# Binder replacements at a helix-and-loop surface of a limonene-1,2-epoxide hydrolase domain

The binder covers a largely hydrophobic surface of helices, strand residues and an adjoining loop on its target, a limonene-1,2-epoxide hydrolase domain-containing protein from Actinomycetes. All structures and binding outcomes here are computed predictions, not measurements.

Target sequence: MSHITIVENFFKRWSVSYDELTASFTDTFTAETPWLAAPVVPETHGPAEAIALLEQFRAGYNLATIQVHIKRIGQTGDVVWTERVDDVKDADGNLVVSIPVAGVLTLNDDGKITSYRDYCDLQELQAKAAA

Starting 94-residue minibinder: SRPKKVEKILDKAEKLAEKLPEEERKLAEELYKKLRELHKRMVKETGGKLDKEEFLRRFKEEVLEFMKEKKVTSSMPNLRANISFLFFDLMVFV

Predicted starting complex, target first:
């Protein structure tokens, strides 16, 4: 299975299962925490921190899900590059925020994610969030 | 108003922090007391006309100093997550 296909399937799991989502990571993976979410705390270490972040997210947004829309995807060596829109929806299906993201994932030979880093144009995000 | 939005977001962060493990909860309570005091000073200084960029800069400085002083590290994942979503809310909804 190609790294591109693995990453496409990984993003489908964001809206379904946190356990399956974090099973995609190595035990030592790092996310450089999406700076758009945490400019003070920019990184997440290991699956346990990823779960803690997602659980706080769900508690804070009424059991929200994240629906990922991949616009572009490509691969250079072990690195998969994505351009996405991540739609955060609450339990009632209301759009809380739509996050424009460029993200980079590195995979190992076993197809596990070893690192994950997101970039976001904050001005674009804030403009989309303004009513 | 921007000051009211900041107050509501601090209220939300404090409520979520009540459920943290005791060590992390106590640190969150101390941090959020400091942030409310800073917010009160900034509201007074500006007559309630908070510049978003300056407000976020000062909140970020306060949190970074607090984390350094209290040695908040990856061993405190729940506190770190709580702070992350405070800033997400401030950036997106204020």
């Amino acid at each position: 299975m190609s790294h591109i296909t693995i990453v496409e399937n990984f993003f489908k799991r964001w809206s379904v299962s946190y356990d399956e989502l974090t099973a995609s990571f190595t035990d030592t993976f790092t996310a450089e925490t999406p700076w758009l979410a945490a400019p003070v705390v920019p990184e997440t270490h290991g699956p346990a921190e990823a779960i803690a972040l997602l659980e706080q997210f769900r508690a804070g947004y009424n059991l929200a899900t994240i629906q990922v829309h991949i616009k572009r995807i490509g691969q250079t060596g072990d690195v998969v590059w994505t351009e996405r829109v991540d739609d955060v929806k609450d339990a009632d299906g209301n759009l809380v925020v739509s996050i424009p993201v460029a993200g980079v994932l590195t995979l190992n030979d076993d197809g596990k994610i070893t690192s994950y880093r997101d970039y976001c144009d904050l001005q674009e995000l804030q403009a989309k969030a303004a009513a | 108003s921007r000051p009211k939005k900041v107050e509501k977001i601090l209220d939300k962060a404090e409520k979520l922090a009540e459920k943290l493990p005791e060590e992390e909860r106590k640190l969150a309570e101390e941090l959020y007391k400091k942030l409310r005091e800073l917010h009160k000073r900034m509201v007074k200084e500006t007559g309630g006309k908070l510049d978003k960029e300056e407000f976020l800069r000062r909140f970020k400085e306060e949190v970074l100093e607090f984390m350094k002083e209290k040695k908040v590290t990856s061993s405190m994942p729940n506190l770190r997550a709580n702070i992350s979503f405070l800033f997400f809310d401030l950036m997106v909804f204020v």

Binder helix 4 supplies most of the starting interface, while helix 1 lies beside target A59 and G60 and helix 3 meets target V40. Each trial makes replacements in the best design so far, and only predicted improvements are carried forward.

## Helix 4 and the helix 1 flank

In trial 1, K12->E with F85->W impairs predicted binding. In helix 1, K12 hydrogen-bonds to the backbone of target G60, whereas E12 has no lasting contact. In helix 4, the larger W85 reaches target L36 and bonds to the L53 backbone but leaves Y61. Either replacement could explain the decline.

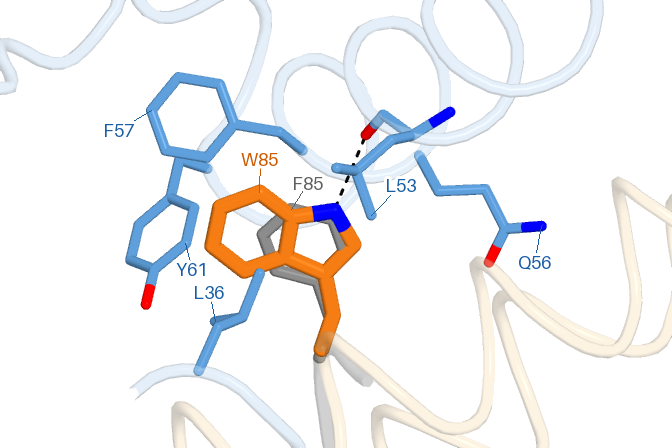
F85->W beside target L36, L53, Q56, F57 and Y61, with the old side chain gray, the new one orange and target residues blue. Only one of the repeated predictions is pictured each time, with dashes for its possible hydrogen bonds; a bond that most other predictions lack is treated as absent in the text.

Trial 2, F87->Y, is judged about equivalent in modelled binding. This helix 4 ring keeps target P39 but loses V40, and the added hydroxyl finds no hydrogen-bond partner on the target.

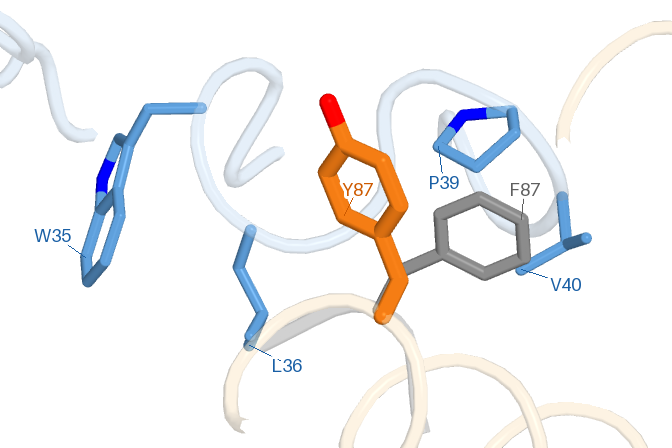
F87->Y beside target W35, L36, P39 and V40.

With R80->Y and F88->I, the trial 3 binder is expected to bind far worse. Previously, R80 forms a salt bridge and a backbone hydrogen bond with target E43, and F88 rests among target L36, Y61, V97 and I99. The variant cannot be placed reliably, and the loss of the charge cannot be separated from the loss of the F88 ring.

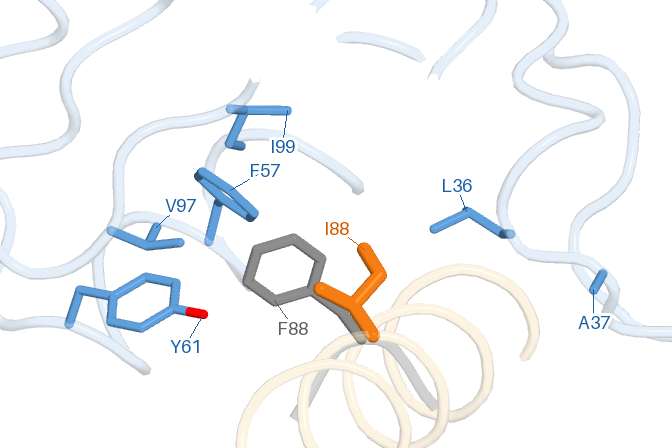
F88->I beside target L36, F57, Y61, V97 and I99.

In trial 4, L16->Q with M91->A leaves predicted affinity roughly level. Q16 exchanges leucine's contacts with target A59 and G60 for a hydrogen bond to the Q56 backbone. A91 gives up target L36, A37 and L122, while its backbone bonds to target Q126. New polar contacts may offset the lost packing.

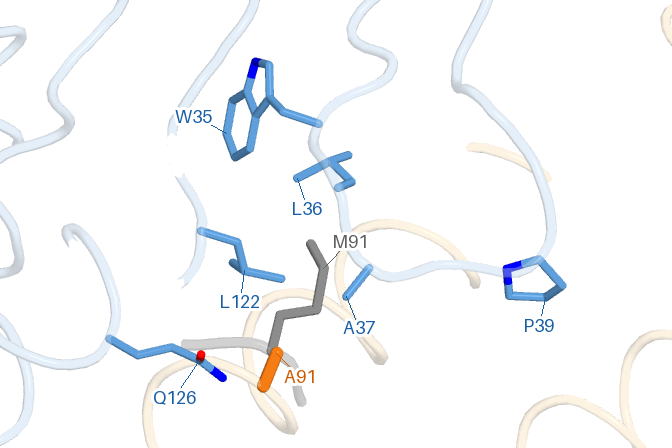
M91->A beside target L36, A37, L122 and Q126.

L16->S, in trial 5, makes little difference to computed binding. The short serine leaves target A59 and G60 and only grazes Q56, while binder N78 and R80 gain hydrogen bonds. Leucine's packing at this flank appears dispensable in the starting design.

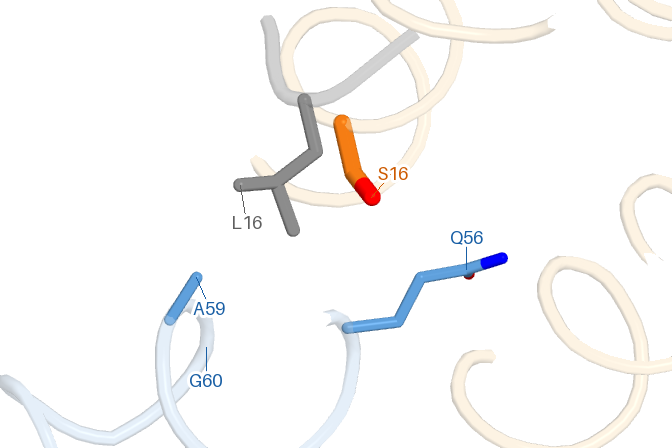
L16->S beside target Q56, A59 and G60.

Trial 6 combines A13->S and F85->G, and its modelled binding is judged better. Position 13 has no persistent target contact before or after. Glycine gives up the ring's contacts with target L53, F57 and Y61 and scarcely reaches Q56, while binder S74 gains target H45. These contacts do not readily explain the gain. Both replacements are carried forward.

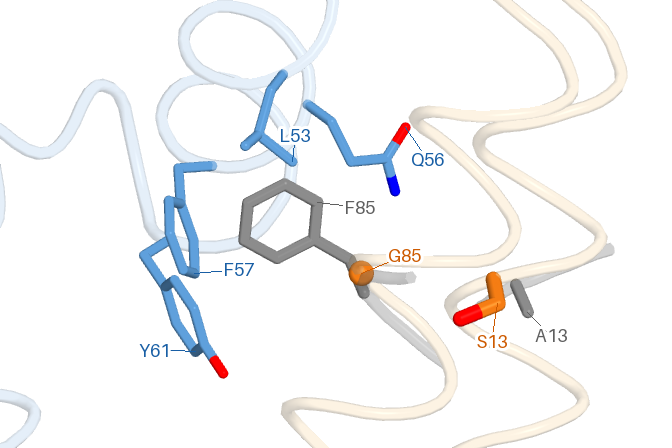
F85->G and A13->S, with target L53, Q56, F57 and Y61.

With R80->Y and F88->M in trial 7, the binder is predicted to bind far worse. In the best design so far, R80 pairs with target E49, and F88 sits among target W35, L36, F57, Y61, V97 and I99. The variant has no dependable placement. Tyrosine at 80 is a suspect shared with trial 3, but both trials also remove F88.

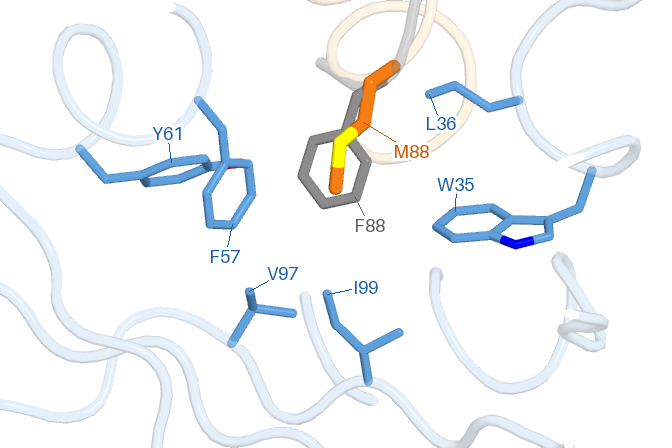
F88->M beside target W35, L36, F57, Y61, V97 and I99.

In trial 8, L16->E lowers predicted affinity. Glutamate replaces leucine's contact with target A59 with hydrogen bonds to Q56 and the G60 backbone, and binder K60 loses target V40. Since glutamine and serine are tolerated in the starting design, the cost may come from negative charge rather than polarity, although the backgrounds differ.

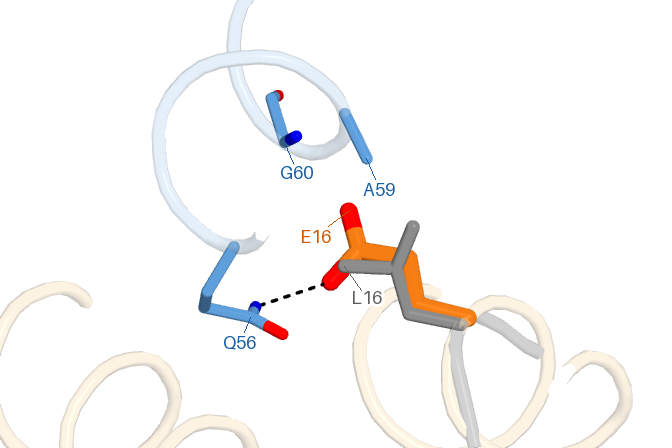
L16->E beside target Q56, A59 and G60.

## The target loop around V40

V63->A, in trial 9, boosts computed binding and is carried forward. The smaller helix 3 residue still touches target V40, while binder M67 gains target V41 and binder M91 gains target L125. Less bulk against the loop may let the helices settle closer.

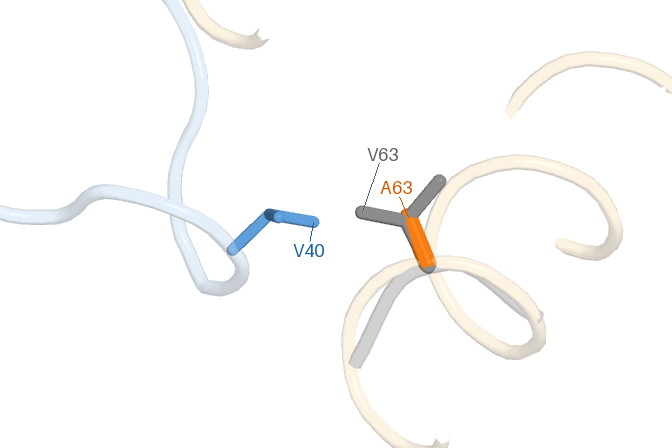
V63->A beside target V40.

Trial 10, L16->S with F87->L, is judged far worse in predicted binding. Beforehand, L16 touches target A59 and G60, and F87 lies against target A37 and V40. Afterwards, the binding orientation is uncertain. The earlier tolerance of S16 and Y87 suggests that an aromatic ring at 87 matters, but leucine is not tested alone.

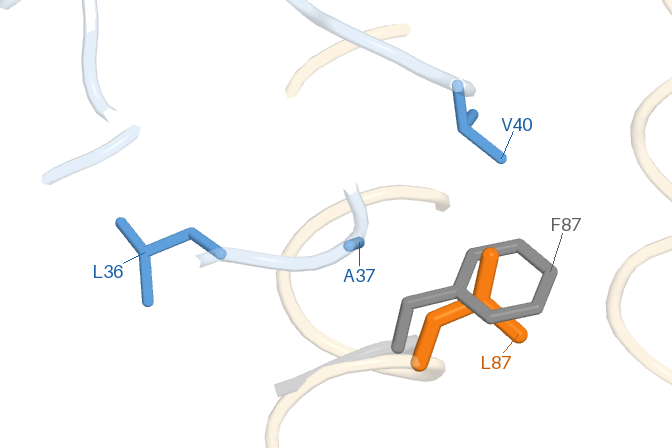
F87->L beside target L36, A37 and V40.

## Helix 4 along target L53 to Y61

With S84->V and G85->F, the trial 11 binder is expected to bind far better. Serine only brushes target L36, A37, V41 and L53, whereas valine nestles against this nonpolar patch. The restored F85 covers target Q56, F57, G60 and Y61, and binder K60 and N82 gain hydrogen bonds. Because trial 6 improves despite removing the same ring, its value may depend on its neighbours. Neither replacement can be credited alone, and both are carried forward.

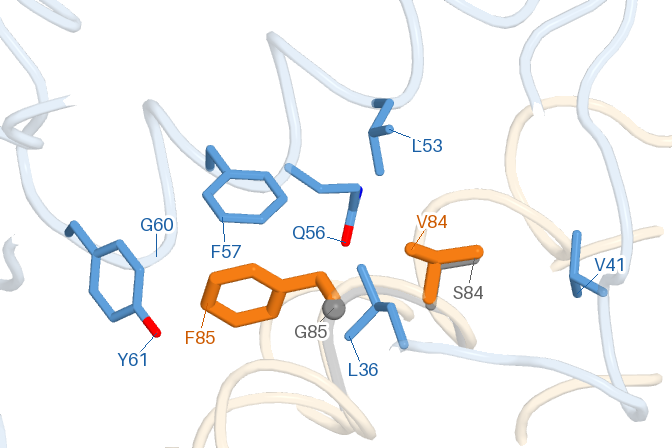
S84->V and G85->F beside target L36, V41, L53, Q56, F57 and Y61.

In trial 12, A81->L with F85->Y sends predicted affinity far below the best design so far. L81 keeps alanine's contacts with target A52 and L53 and extends to T44 and E49, while Y85 retains phenylalanine's partners. Binder R80 loses its packing against target V41 and E49. Leucine may crowd this region, though the tyrosine hydroxyl could also carry a cost.

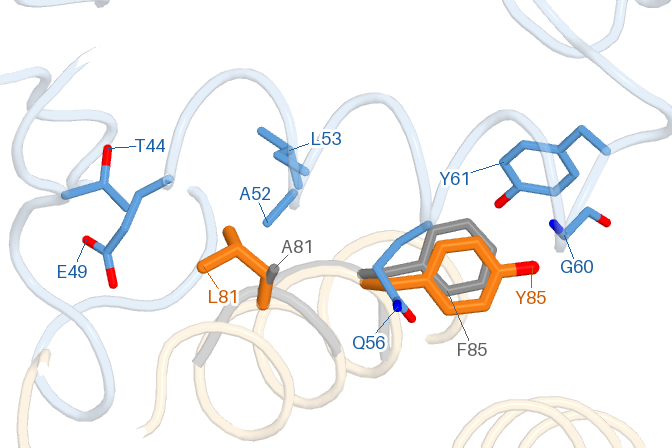
A81->L and F85->Y beside target T44, E49, A52, L53, Q56 and Y61.

L79->F with D89->N, in trial 13, leaves modelled binding essentially unchanged. Neither residue at 79 engages the target steadily. N89 preserves aspartate's hydrogen bond and packing with target Y61, suggesting that this contact needs no charge.

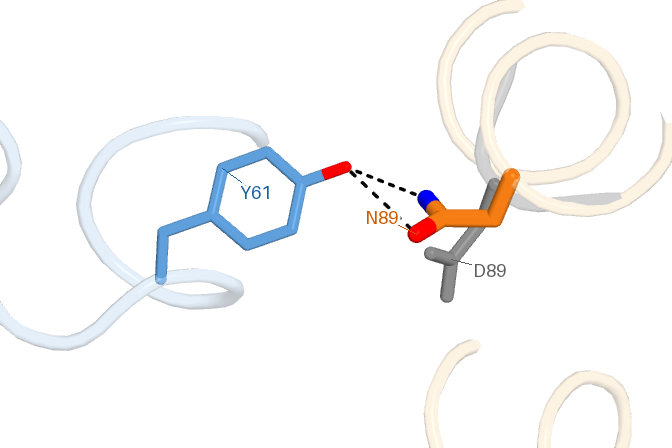
D89->N beside target Y61.

Trial 14, K12->E with A81->E, is judged far worse in computed binding. The replacements remove the lysine that bonds to target G60 and put a charge where alanine meets target A52 and L53, near acidic E49. Charge burial or repulsion is plausible, but no reliable complex emerges to show either.

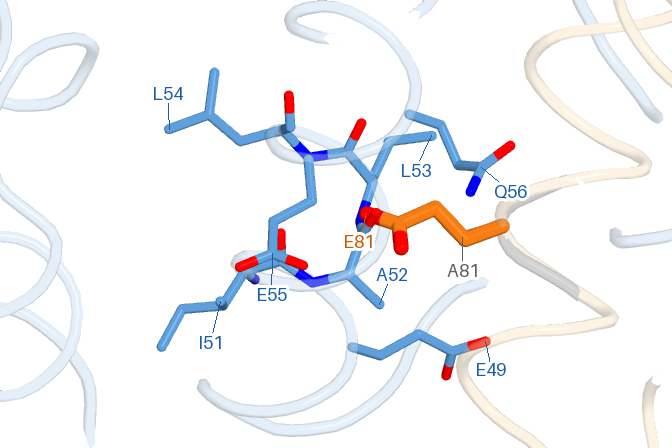
A81->E laid onto the earlier design's pose, beside target E49, A52, L53, E55 and Q56.

## The aromatic patch and the acidic edge

With M67->I and F88->R in trial 15, the binder is predicted to bind far worse. In helix 3, I67 contacts target V40, which methionine only skims. R88 keeps target L36 and F57 and adds W35, but loses Y61, V97 and I99. A charge in this hydrophobic pocket is the likelier cause, consistent with the declines in the other variants lacking F88.

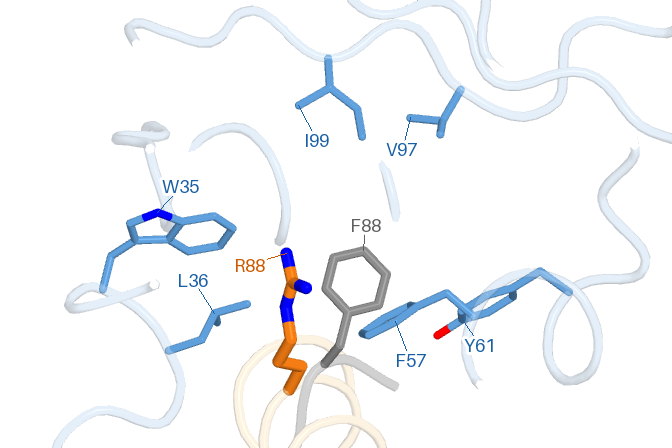
F88->R beside target W35, L36, F57, Y61, V97 and I99.

In trial 16, F85->E alone drops predicted affinity far below the best design so far. Glutamate retains target Q56 and F57 but loses G60 and Y61. Given that glycine is tolerated here in an earlier design, burying a carboxylate beside aromatic residues may matter beyond the loss of the ring.

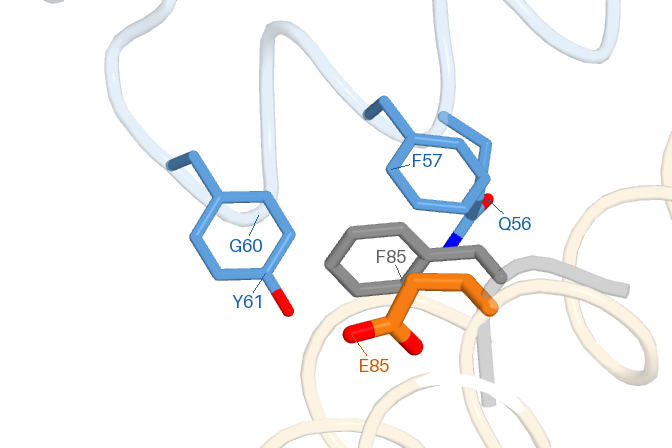
F85->E beside target Q56, F57, G60 and Y61.

L16->P with R80->H, in trial 17, greatly impairs modelled binding. Beforehand, L16 meets target A59 and G60, and R80 bonds to the target E43 backbone and forms a salt bridge with E49. Proline may distort helix 1, and the shorter, mostly neutral histidine may miss arginine's partners. The variant's placement is too uncertain to distinguish these explanations.

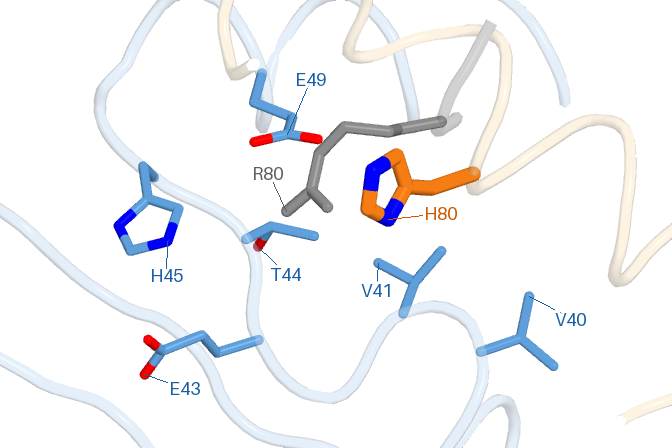
R80->H laid onto the earlier design's pose, beside target V41, E43, H45 and E49.

## The interface as a whole

The overall best design comes from trial 11 and is predicted to bind far better than the start. It carries A13->S, V63->A and S84->V, with F85 restored.

Final sequence: SRPKKVEKILDKSEKLAEKLPEEERKLAEELYKKLRELHKRMVKETGGKLDKEEFLRRFKEEALEFMKEKKVTSSMPNLRANIVFLFFDLMVFV

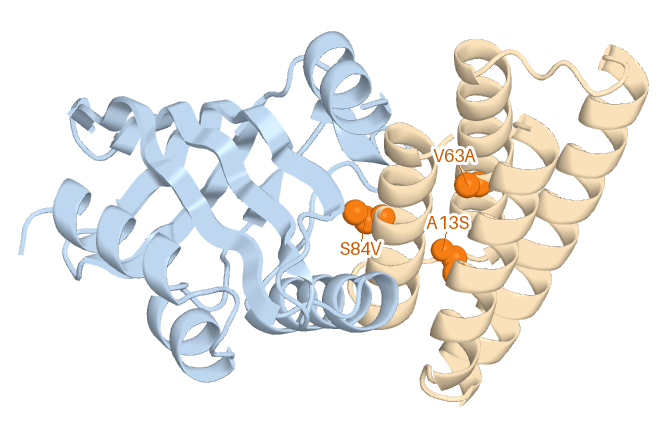
The whole final complex, with the target pale blue, the binder pale orange and side chains that differ from the start as orange spheres.

The predictions favor a hydrophobic face on binder helix 4: a small A81 against target A52 and L53, V84 in the patch around target L36 and V41, and phenylalanines at 85 and 88 beside target F57 and Y61. Against the target loop, they favor a small residue at 63 and probably an aromatic one at 87. The favored design also keeps R80 at target E43 and E49, K12 at the target G60 backbone, and a hydrogen-bonding residue at 89 for target Y61.

The predictions disfavor glutamate at binder positions 16 and 85, although 16 can tolerate neutral polar residues. Less certainly, because the evidence comes from paired replacements, they also disfavor glutamate at 12, proline at 16, bulk or negative charge at 81, and the loss of R80 or F88.